The target was a bacterial 1,4-alpha-glucan branching enzyme, or possibly one domain of it. The site was a surface of strands and loops, approached by a nanobody of 124 residues.

Target sequence: MSETQSTRDHETIRAWAEERDGRPAKIETSGEGGILRIDFRDPDDRMTVIEWEEFFEIFDESDLDFLYQEKTEDGGTSRFNKFVSAS

Starting nanobody: QVQLVESGGGLVQTGDSLRLSCAASGRTSLLALMGWFRQAPGKERELVAAIRWGSGRTYYADFAKGRFTISRDNAKNMLYLRMSSLKPEDTAVYYCAADDDPNTLDRAQFYDYWGQGTQVTVSS

Predicted structure:
């Protein structure tokens, strides 16, 4: 079973994503802020690519943790990630 | 806010084919990822196949490659699993699942919506 890690550190999140050709994105909602995603360049009409500054403003305001995995069990690079409420 | 209802399970013989269906209703605009999972007695629930709802990109567990095909019909909000060359080890309860995050992939614990399951039994 591959190790899942958790972080709130902005630089760790950015580095993890960019190493995997990921971009900061959000899904617009009727409310404030939107729902955060890492976009791995697989087309999705709902996603809007944003700057890291806006991404982390939403991340902090929403009190989120970033769950992620470095490597799959096969040793390949993992793209698994999830944003979860810290509370 | 999304309801999932599976159908199509049953008792079949080794070598048979079977098609499972899953009807999604409610706030289907939340769907980004749908998948089929299965659970045999005494085992953990495992991914069979998943599909990104928008793009149609698919992902298969190794045991499913070449035998199972996942597909969807966006207009009808239906998810399908065509299973062929069935074996006794495919005996399990099959679950339809959905999530609003396509990056959830095979992590069952993070899928937000689940059906009640449909039993597939493959006799030798």
């Amino acid at each position: 079973m591959s190790e899942t890690q958790s972080t709130r550190d902005h630089e760790t999140i950015r580095a993890w994503a960019e190493e995997r050709d990921g971009r900061p994105a959000k899904i617009e909602t009727s409310g404030e802020g939107g729902i955060l995603r890492i976009d791995f360049r697989d087309p999705d009409d709902r996603m809007t690519v944003i700057e890291w500054e806006e991404f982390f403003e939403i991340f902090d305001e929403s009190d989120l943790d970033f769950l992620y995995q470095e490597k799959t069990e096969d040793g390949g690079t993992s793209r698994f990630n999830k944003f979860v409420s810290a509370s | 806010q999304v309801q999932l209802v599976e159908s199509g399970g049953g008792l079949v013989q080794t070598g048979d084919s079977l098609r499972l269906s899953c009807a999604a209703s409610g706030r289907t605009s939340l769907l980004a990822l749908m998948g089929w999972f299965r659970q045999a007695p005494g085992k953990e629930r495992e991914l069979v196949a998943a599909i990104r709802w928008g793009s149609g990109r698919t992902y298969y567990a190794d045991f499913a490659k070449g035998r199972f095909t996942i597909s969807r019909d966006n207009a009808k909000n239906m998810l399908y699993l065509r299973m062929s060359s069935l074996k006794p080890e495919d005996t399990a309860v099959y679950y339809c699942a959905a999530d609003d995050d396509p990056n959830t992939l095979d992590r069952a614990q993070f899928y937000d919506y689940w059906g009640q399951g449909t039993q597939v039994t493959v006799s030798s």

All structures and effects on binding were computed, so they are plausible estimates rather than measurements. Residues are numbered sequentially along each chain, not by an antibody scheme. The starting nanobody, which contacted the target mainly through CDR3, served as the first parent, meaning the best design so far.

Trial 1 combined D100R, D101W and N103M in CDR3. Both aspartates formed salt bridges with target R37, and D101 also paired with target K82. N103 hydrogen-bonded to the target's I38 backbone and lay against its F40 and N81. Once these substitutions were introduced, predicted binding became far weaker. No reliable pose emerged, perhaps because acids facing a basic patch had given way to a positive charge and a bulky ring.

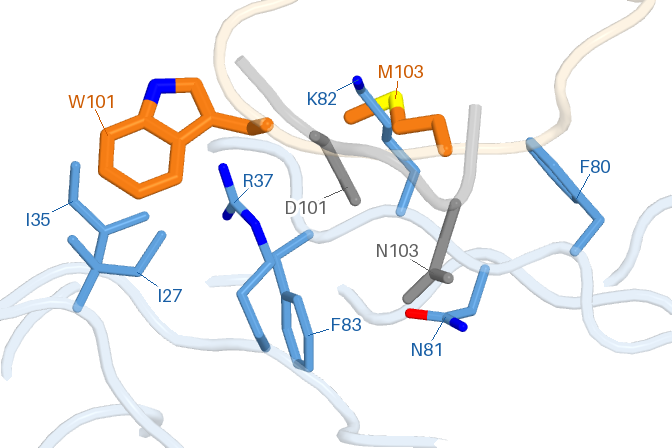
N103M and D101W overlaid on the parent's pose, with old side chains gray, new ones orange and target residues, including R37, N81 and K82, blue. These views use one predicted model apiece and draw its polar contacts as dashes; only those that persist from model to model count as bonds in the text.

Trial 2 made S55K, D100Y and R107Y. S55 in CDR2 grazed target D42 and P43, D100 paired with target R37, and R107 in CDR3 hydrogen-bonded to the target's T4 and Q69 while resting on its F80. The set seemed to hurt modelled binding severely. With no dependable structure, the loss could not be traced to any one substitution.

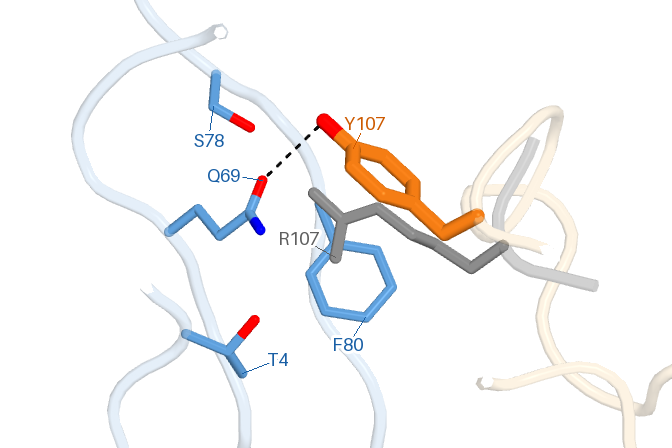
R107Y beside target T4, Q69, S78 and F80.

Trial 3 tested R107L alone, replacing the arginine that touched target T4, Q69 and F80. Its effect was to reduce predicted binding. The pose was uncertain, but leucine's side chain cannot form hydrogen bonds, which suggested that the polar contacts were useful.

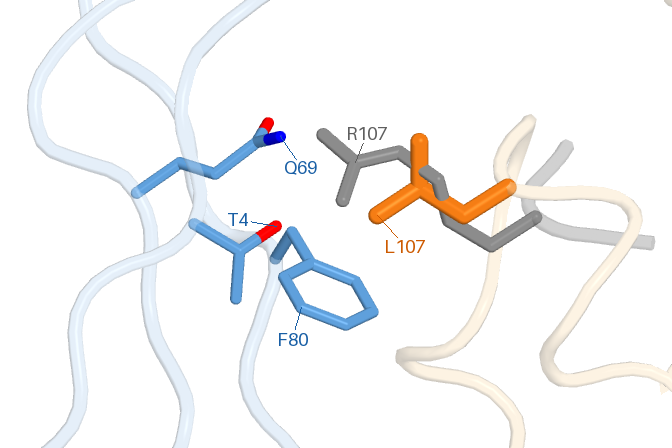
R107L with target T4, Q69 and F80.

Trial 4 joined N103Y and R107V to F110Y, at a CDR3 ring that lay against target L67, F80 and K82. According to the model, the combination likely had little effect on binding, and it was not kept. Y103 met target F40 and R79 and hydrogen-bonded to target D42, V107 retained only target F80, and Y110 reached target T4. The salt bridge from D100 to target R37 disappeared. Gains and losses may have cancelled.

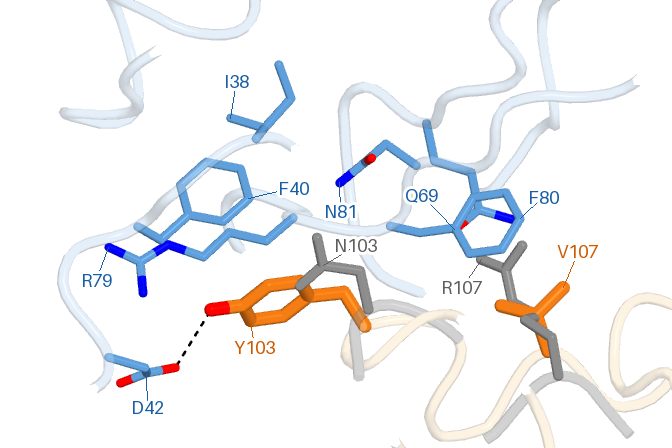
N103Y and R107V among target F40, D42, Q69, R79 and F80.

Trial 5 introduced R52E, D99G and F110V. R52 in CDR2 formed a salt bridge with target D42, D99 in CDR3 formed one with target K82, and F110 covered target L67, F80 and K82. The variant's predicted grip was far looser than before, and its placement was unresolved. Charge reversal, a lost ion pair and a missing ring were all plausible causes.

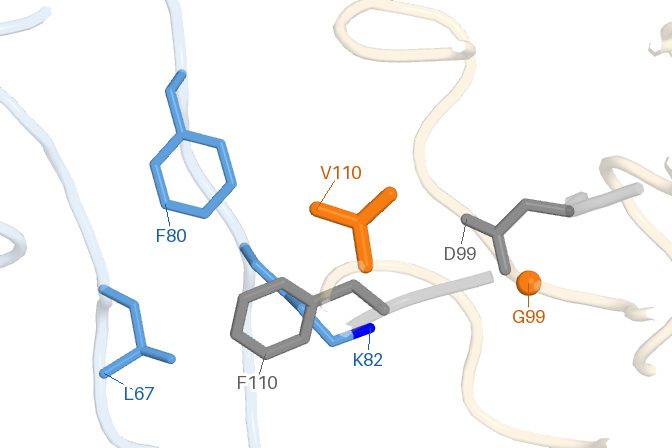
F110V and D99G near target L67, F80 and K82.

Trial 6 comprised R57S, N103Y and T104S. R57 in CDR2 skimmed target D42, N103 touched target I38, F40 and N81, and T104 hydrogen-bonded to target K82. The result was improved predicted binding, and this variant became the parent. Y103 lay against target F40 and R79, while both serines made only marginal contact. The pose shifted, so that S29 and L31 in CDR1 gained backbone hydrogen bonds with target R46, S55 bonded to target D42, and D100 and D101 lost their salt bridges to target R37. Aromatic packing may have favored the new fit, although no substitution was isolated.

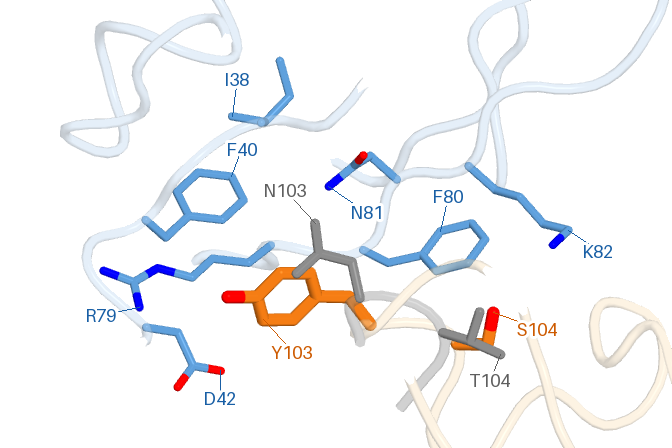
N103Y and T104S with target F40, R79, F80 and K82.

Trial 7 made L31I, Y103T and R107N. L31 had a backbone hydrogen bond with target R46, Y103 rested on target F40 and R79, and R107 engaged target Q69 and F80. With these in place, the nanobody became a far weaker binder in the prediction. It had no clear pose, possibly because the shorter side chains at 103 and 107 could not reach their partners.

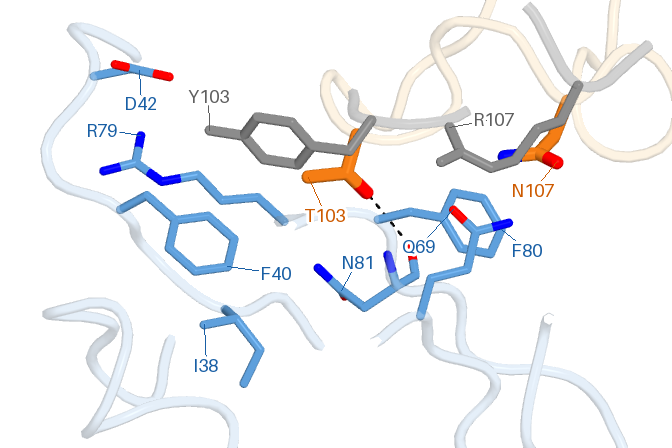
Y103T and R107N near target F40, Q69, R79 and F80.

Trial 8 tested D100S, where the aspartate now made only a backbone hydrogen bond with target R37. The substitution appeared neutral for computed binding and was not carried forward. That bond persisted, and target D42 exchanged its hydrogen bond with S55 for one with Y103. The acid at 100 was apparently dispensable in this pose.

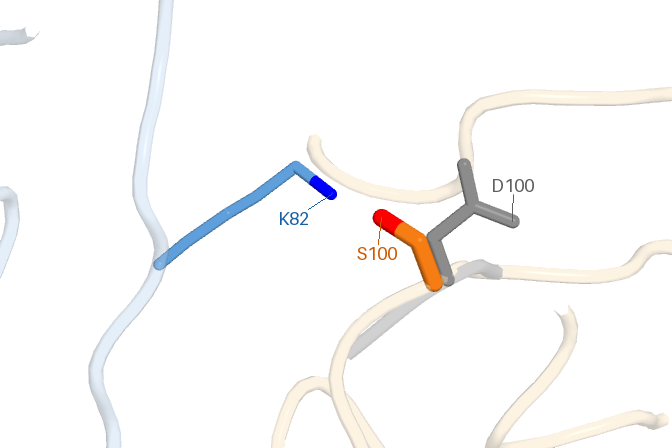
D100S with target K82.

Trial 9 made F110L, at the residue that lay against the target's L67, F80 and K82 and had a backbone hydrogen bond with that lysine. Its effect was to reduce predicted binding sharply. The complex could not be modelled with confidence. Leucine is also hydrophobic, so the size and flat face of the ring probably mattered.

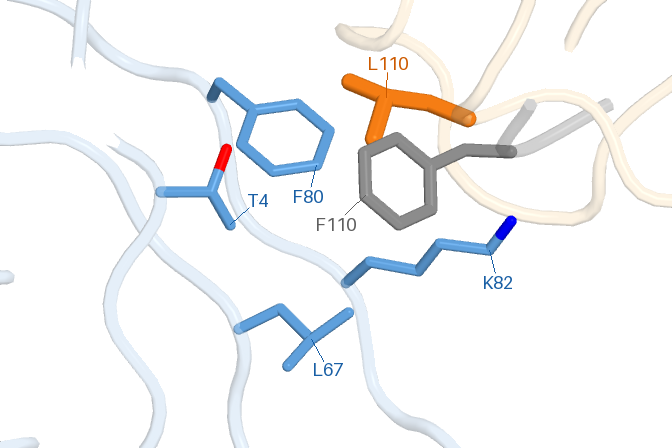
F110L beside target T4, L67, F80 and K82.

Trial 10 changed the same phenylalanine by F110Y. The model indicated that this likely enhanced binding, and the variant became the parent. Tyrosine preserved the existing contacts and added packing and a hydrogen bond with target T4. Nearby, R107 settled against target Q69 and bonded to target S78. The hydroxyl presumably supplied a polar contact without sacrificing the ring.

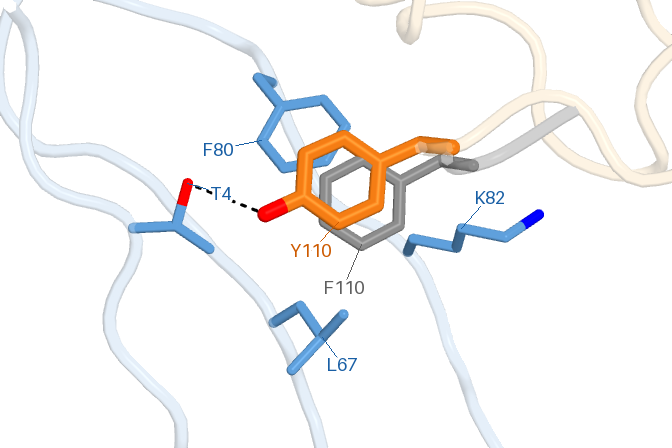
F110Y beside target T4, L67, F80 and K82.

Trial 11 introduced Y103D at the ring resting on target F40 and R79. The variant's modelled hold was far looser, with no settled pose. Although aspartate might in principle pair with arginine, this surface seemed to prefer a broad ring to a small charged group.

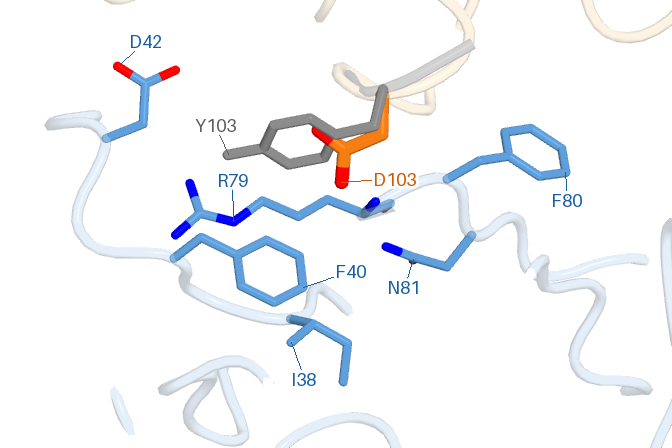
Y103D overlaid on the parent's pose near target F40, D42 and R79.

Trial 12 tested A32G in CDR1, where alanine only brushed target R37 and R46. The outcome was better predicted binding, and the substitution passed into the parent. Glycine scarcely touched target R37, while S55 lost its packing against target P43 and R107 its bond to target S78. These contacts did not explain the gain.

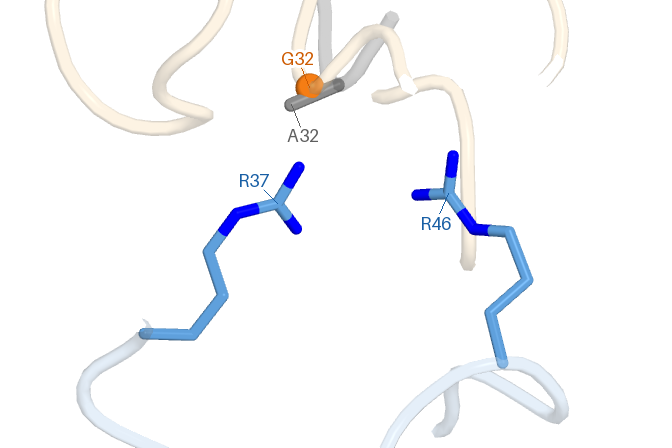
A32G with target R37 and R46.

Trial 13 combined R27N, S104Y and Y110R. R27 in CDR1 lightly touched target T29 and I35, S104 grazed target F80 and K82, and Y110 engaged target T4, L67, F80 and K82. Once the substitutions were made, expected binding became far weaker. No trustworthy pose remained. Losing the ring at 110 was a likely contributor, given F110L, though a bulky residue at 104 might also have interfered.

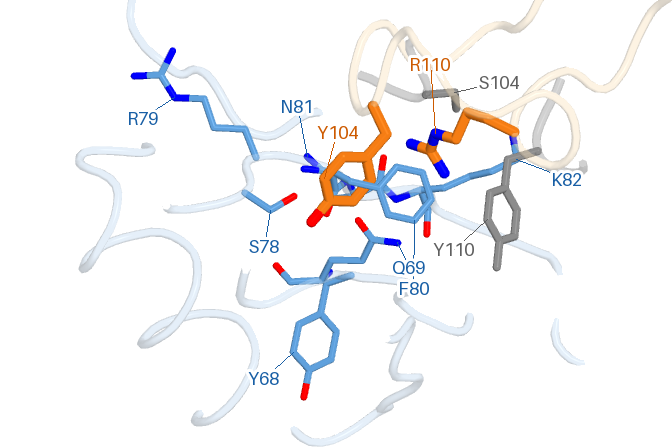
Y110R and S104Y overlaid on the parent's pose near target Q69, R79, F80 and K82.

Trial 14 examined R107Y alone, at the arginine that hydrogen-bonded to target Q69 and lay against both it and target F80. The change seemed neutral for predicted binding, and the parent was retained. Tyrosine reproduced those contacts, suggesting that reach and hydrogen bonding counted for more than positive charge.

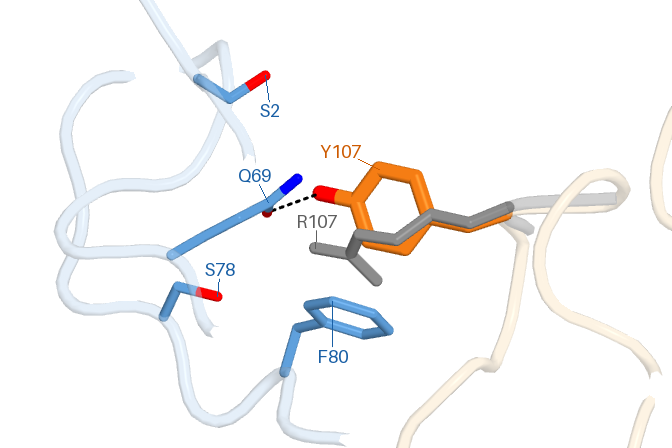
R107Y among target S2, Q69, S78 and F80.

Trial 15 made L30G, S55P and Y103P. L30 in CDR1 rested on target I35 and had a backbone hydrogen bond with target R37, S55 bonded to target D42, and Y103 covered target F40 and R79. Their joint effect was to cut computed binding greatly, leaving the pose undefined. The substitutions removed packing surface and hydroxyl groups, and the prolines may also have distorted their loops.

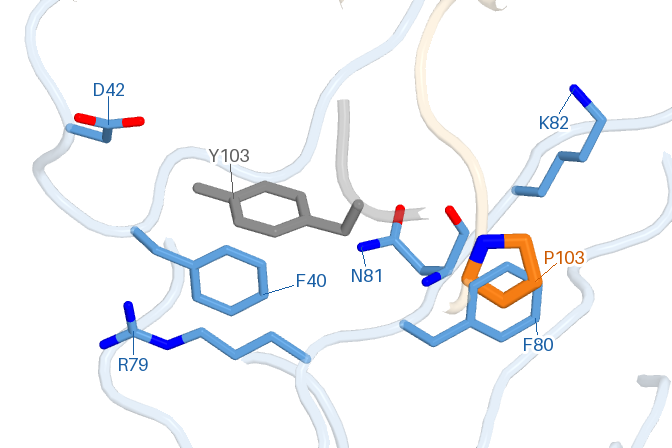
Y103P overlaid on the parent's pose near target F40, D42 and R79.

Trial 16 brought together L31I, W53V and D100I. L31 and D100 had backbone hydrogen bonds with target R46 and R37, respectively, and W53 in CDR2 hardly reached target R46. By the model's account, the set likely strengthened binding, and the variant became the parent. Both bonds survived, and I100 added packing against target I35. S55 regained its packing against target P43 and Y103 bonded to target D42, while L30 lost its bond with target R37. The new hydrophobic contact was a plausible benefit, but its share could not be separated.

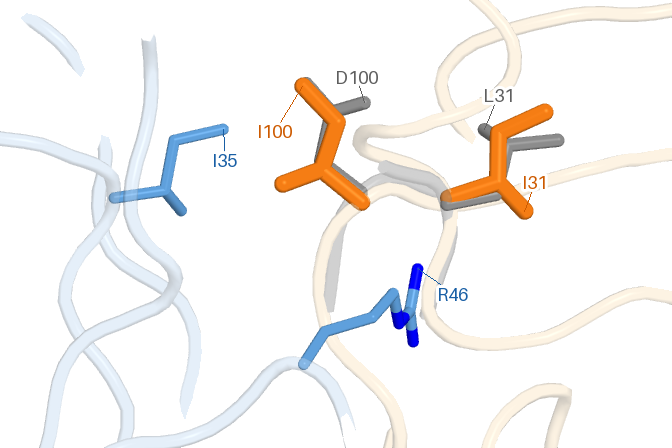
D100I and L31I with target I35 and R46.

Trial 17 introduced I100D, D101G and S104V. I100 touched target I35 and R37, D101 lay against target K82 in a salt bridge, and S104 skimmed target F80. The predicted grip was much looser than the parent's, and no reliable arrangement was found. Earlier parents had accommodated D100, so losing the D101 salt bridge may have added to any cost of removing isoleucine.

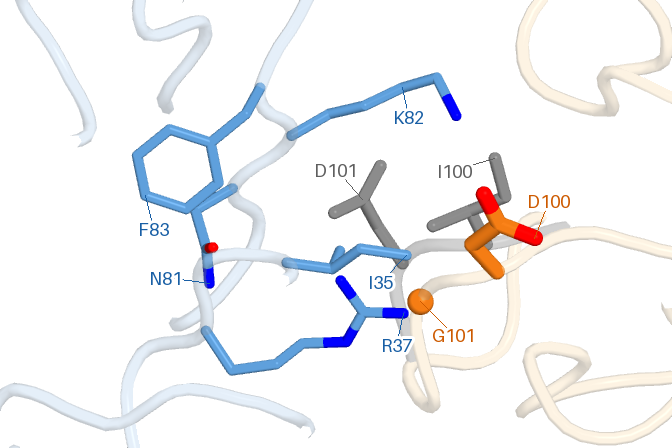
D101G and I100D near target I35, R37 and K82.

Trial 18 tested S55H. The serine hydrogen-bonded to target D42 and sat against target P43, with a further bond between their backbones. The result was far poorer predicted binding. The pose was uncertain, but such a close approach probably left too little room for a histidine ring.

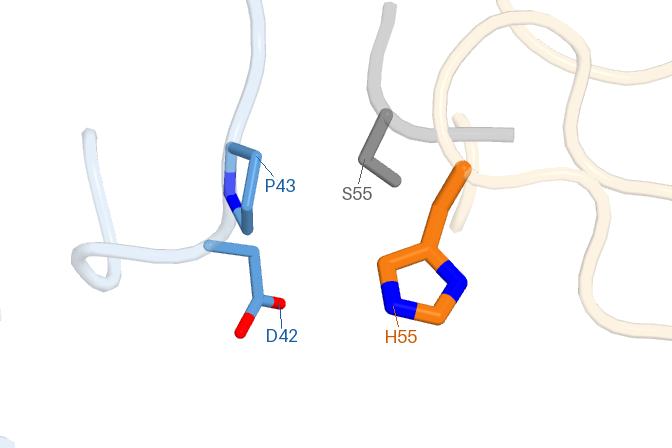
S55H beside target D42 and P43.

Trial 19 combined G32Q, D99E and Y103F. G32 lay at the fringe of target R37 and R46, D99 paired with target K82, and Y103 rested on the target's F40 and R79 while bonding to its D42. With these substitutions, modelled binding became far weaker, and the nanobody could not be placed securely. Added bulk at 32, a longer acid at 99 or the missing hydroxyl at 103 could each have contributed.

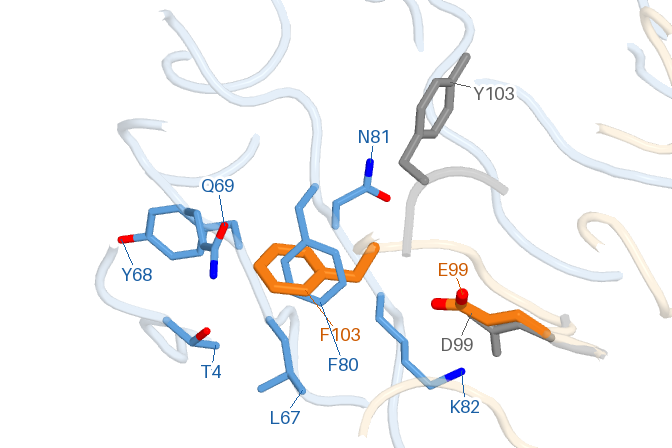
Y103F and D99E overlaid on the parent's pose near target F80, N81 and K82.

The best design was the product of trial 16, predicted to bind far better than the starting nanobody and with a confidently modelled interface. It carried L31I, A32G, W53V, R57S, D100I, N103Y, T104S and F110Y.

Final sequence: QVQLVESGGGLVQTGDSLRLSCAASGRTSLIGLMGWFRQAPGKERELVAAIRVGSGSTYYADFAKGRFTISRDNAKNMLYLRMSSLKPEDTAVYYCAADIDPYSLDRAQYYDYWGQGTQVTVSS

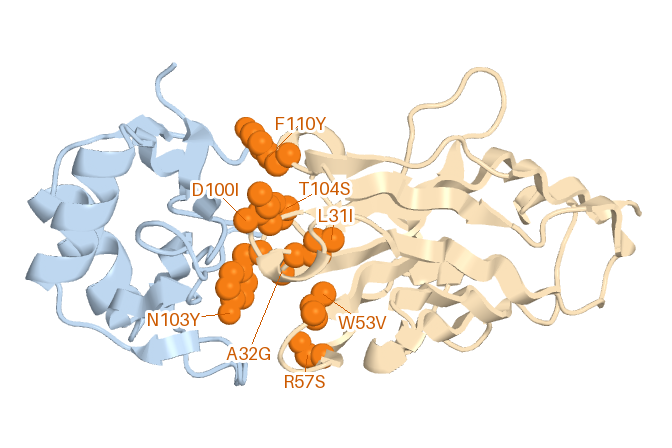
The final complex, with the target pale blue, the binder pale orange and side chains that differ from the start shown as orange spheres.

The predictions favored a binder whose CDR3 combined aromatic packing with polar contacts. Position 110 did best with tyrosine, which covered target L67, F80 and K82 and bonded to target T4. Tyrosine also suited 103, against target F40, R79 and D42, while either arginine or tyrosine at 107 could span target Q69 and F80. The binder's D99, D101 and D112 formed salt bridges with target K82, whereas 100 needed no charge and, as isoleucine, joined L30 against target I35.

Outside CDR3, the favored design had glycine at 32, backbone hydrogen bonds from 29 and 31 to target R46, arginine at 52 opposite target D42, and a small serine at 55 beside target D42 and P43. The clearest choices to avoid, each predicted to weaken binding on its own, were leucine at 107 or 110, aspartate at 103 and histidine at 55. Altering R52, D99 or D101 also looked unfavorable, although that evidence came only from combined substitutions.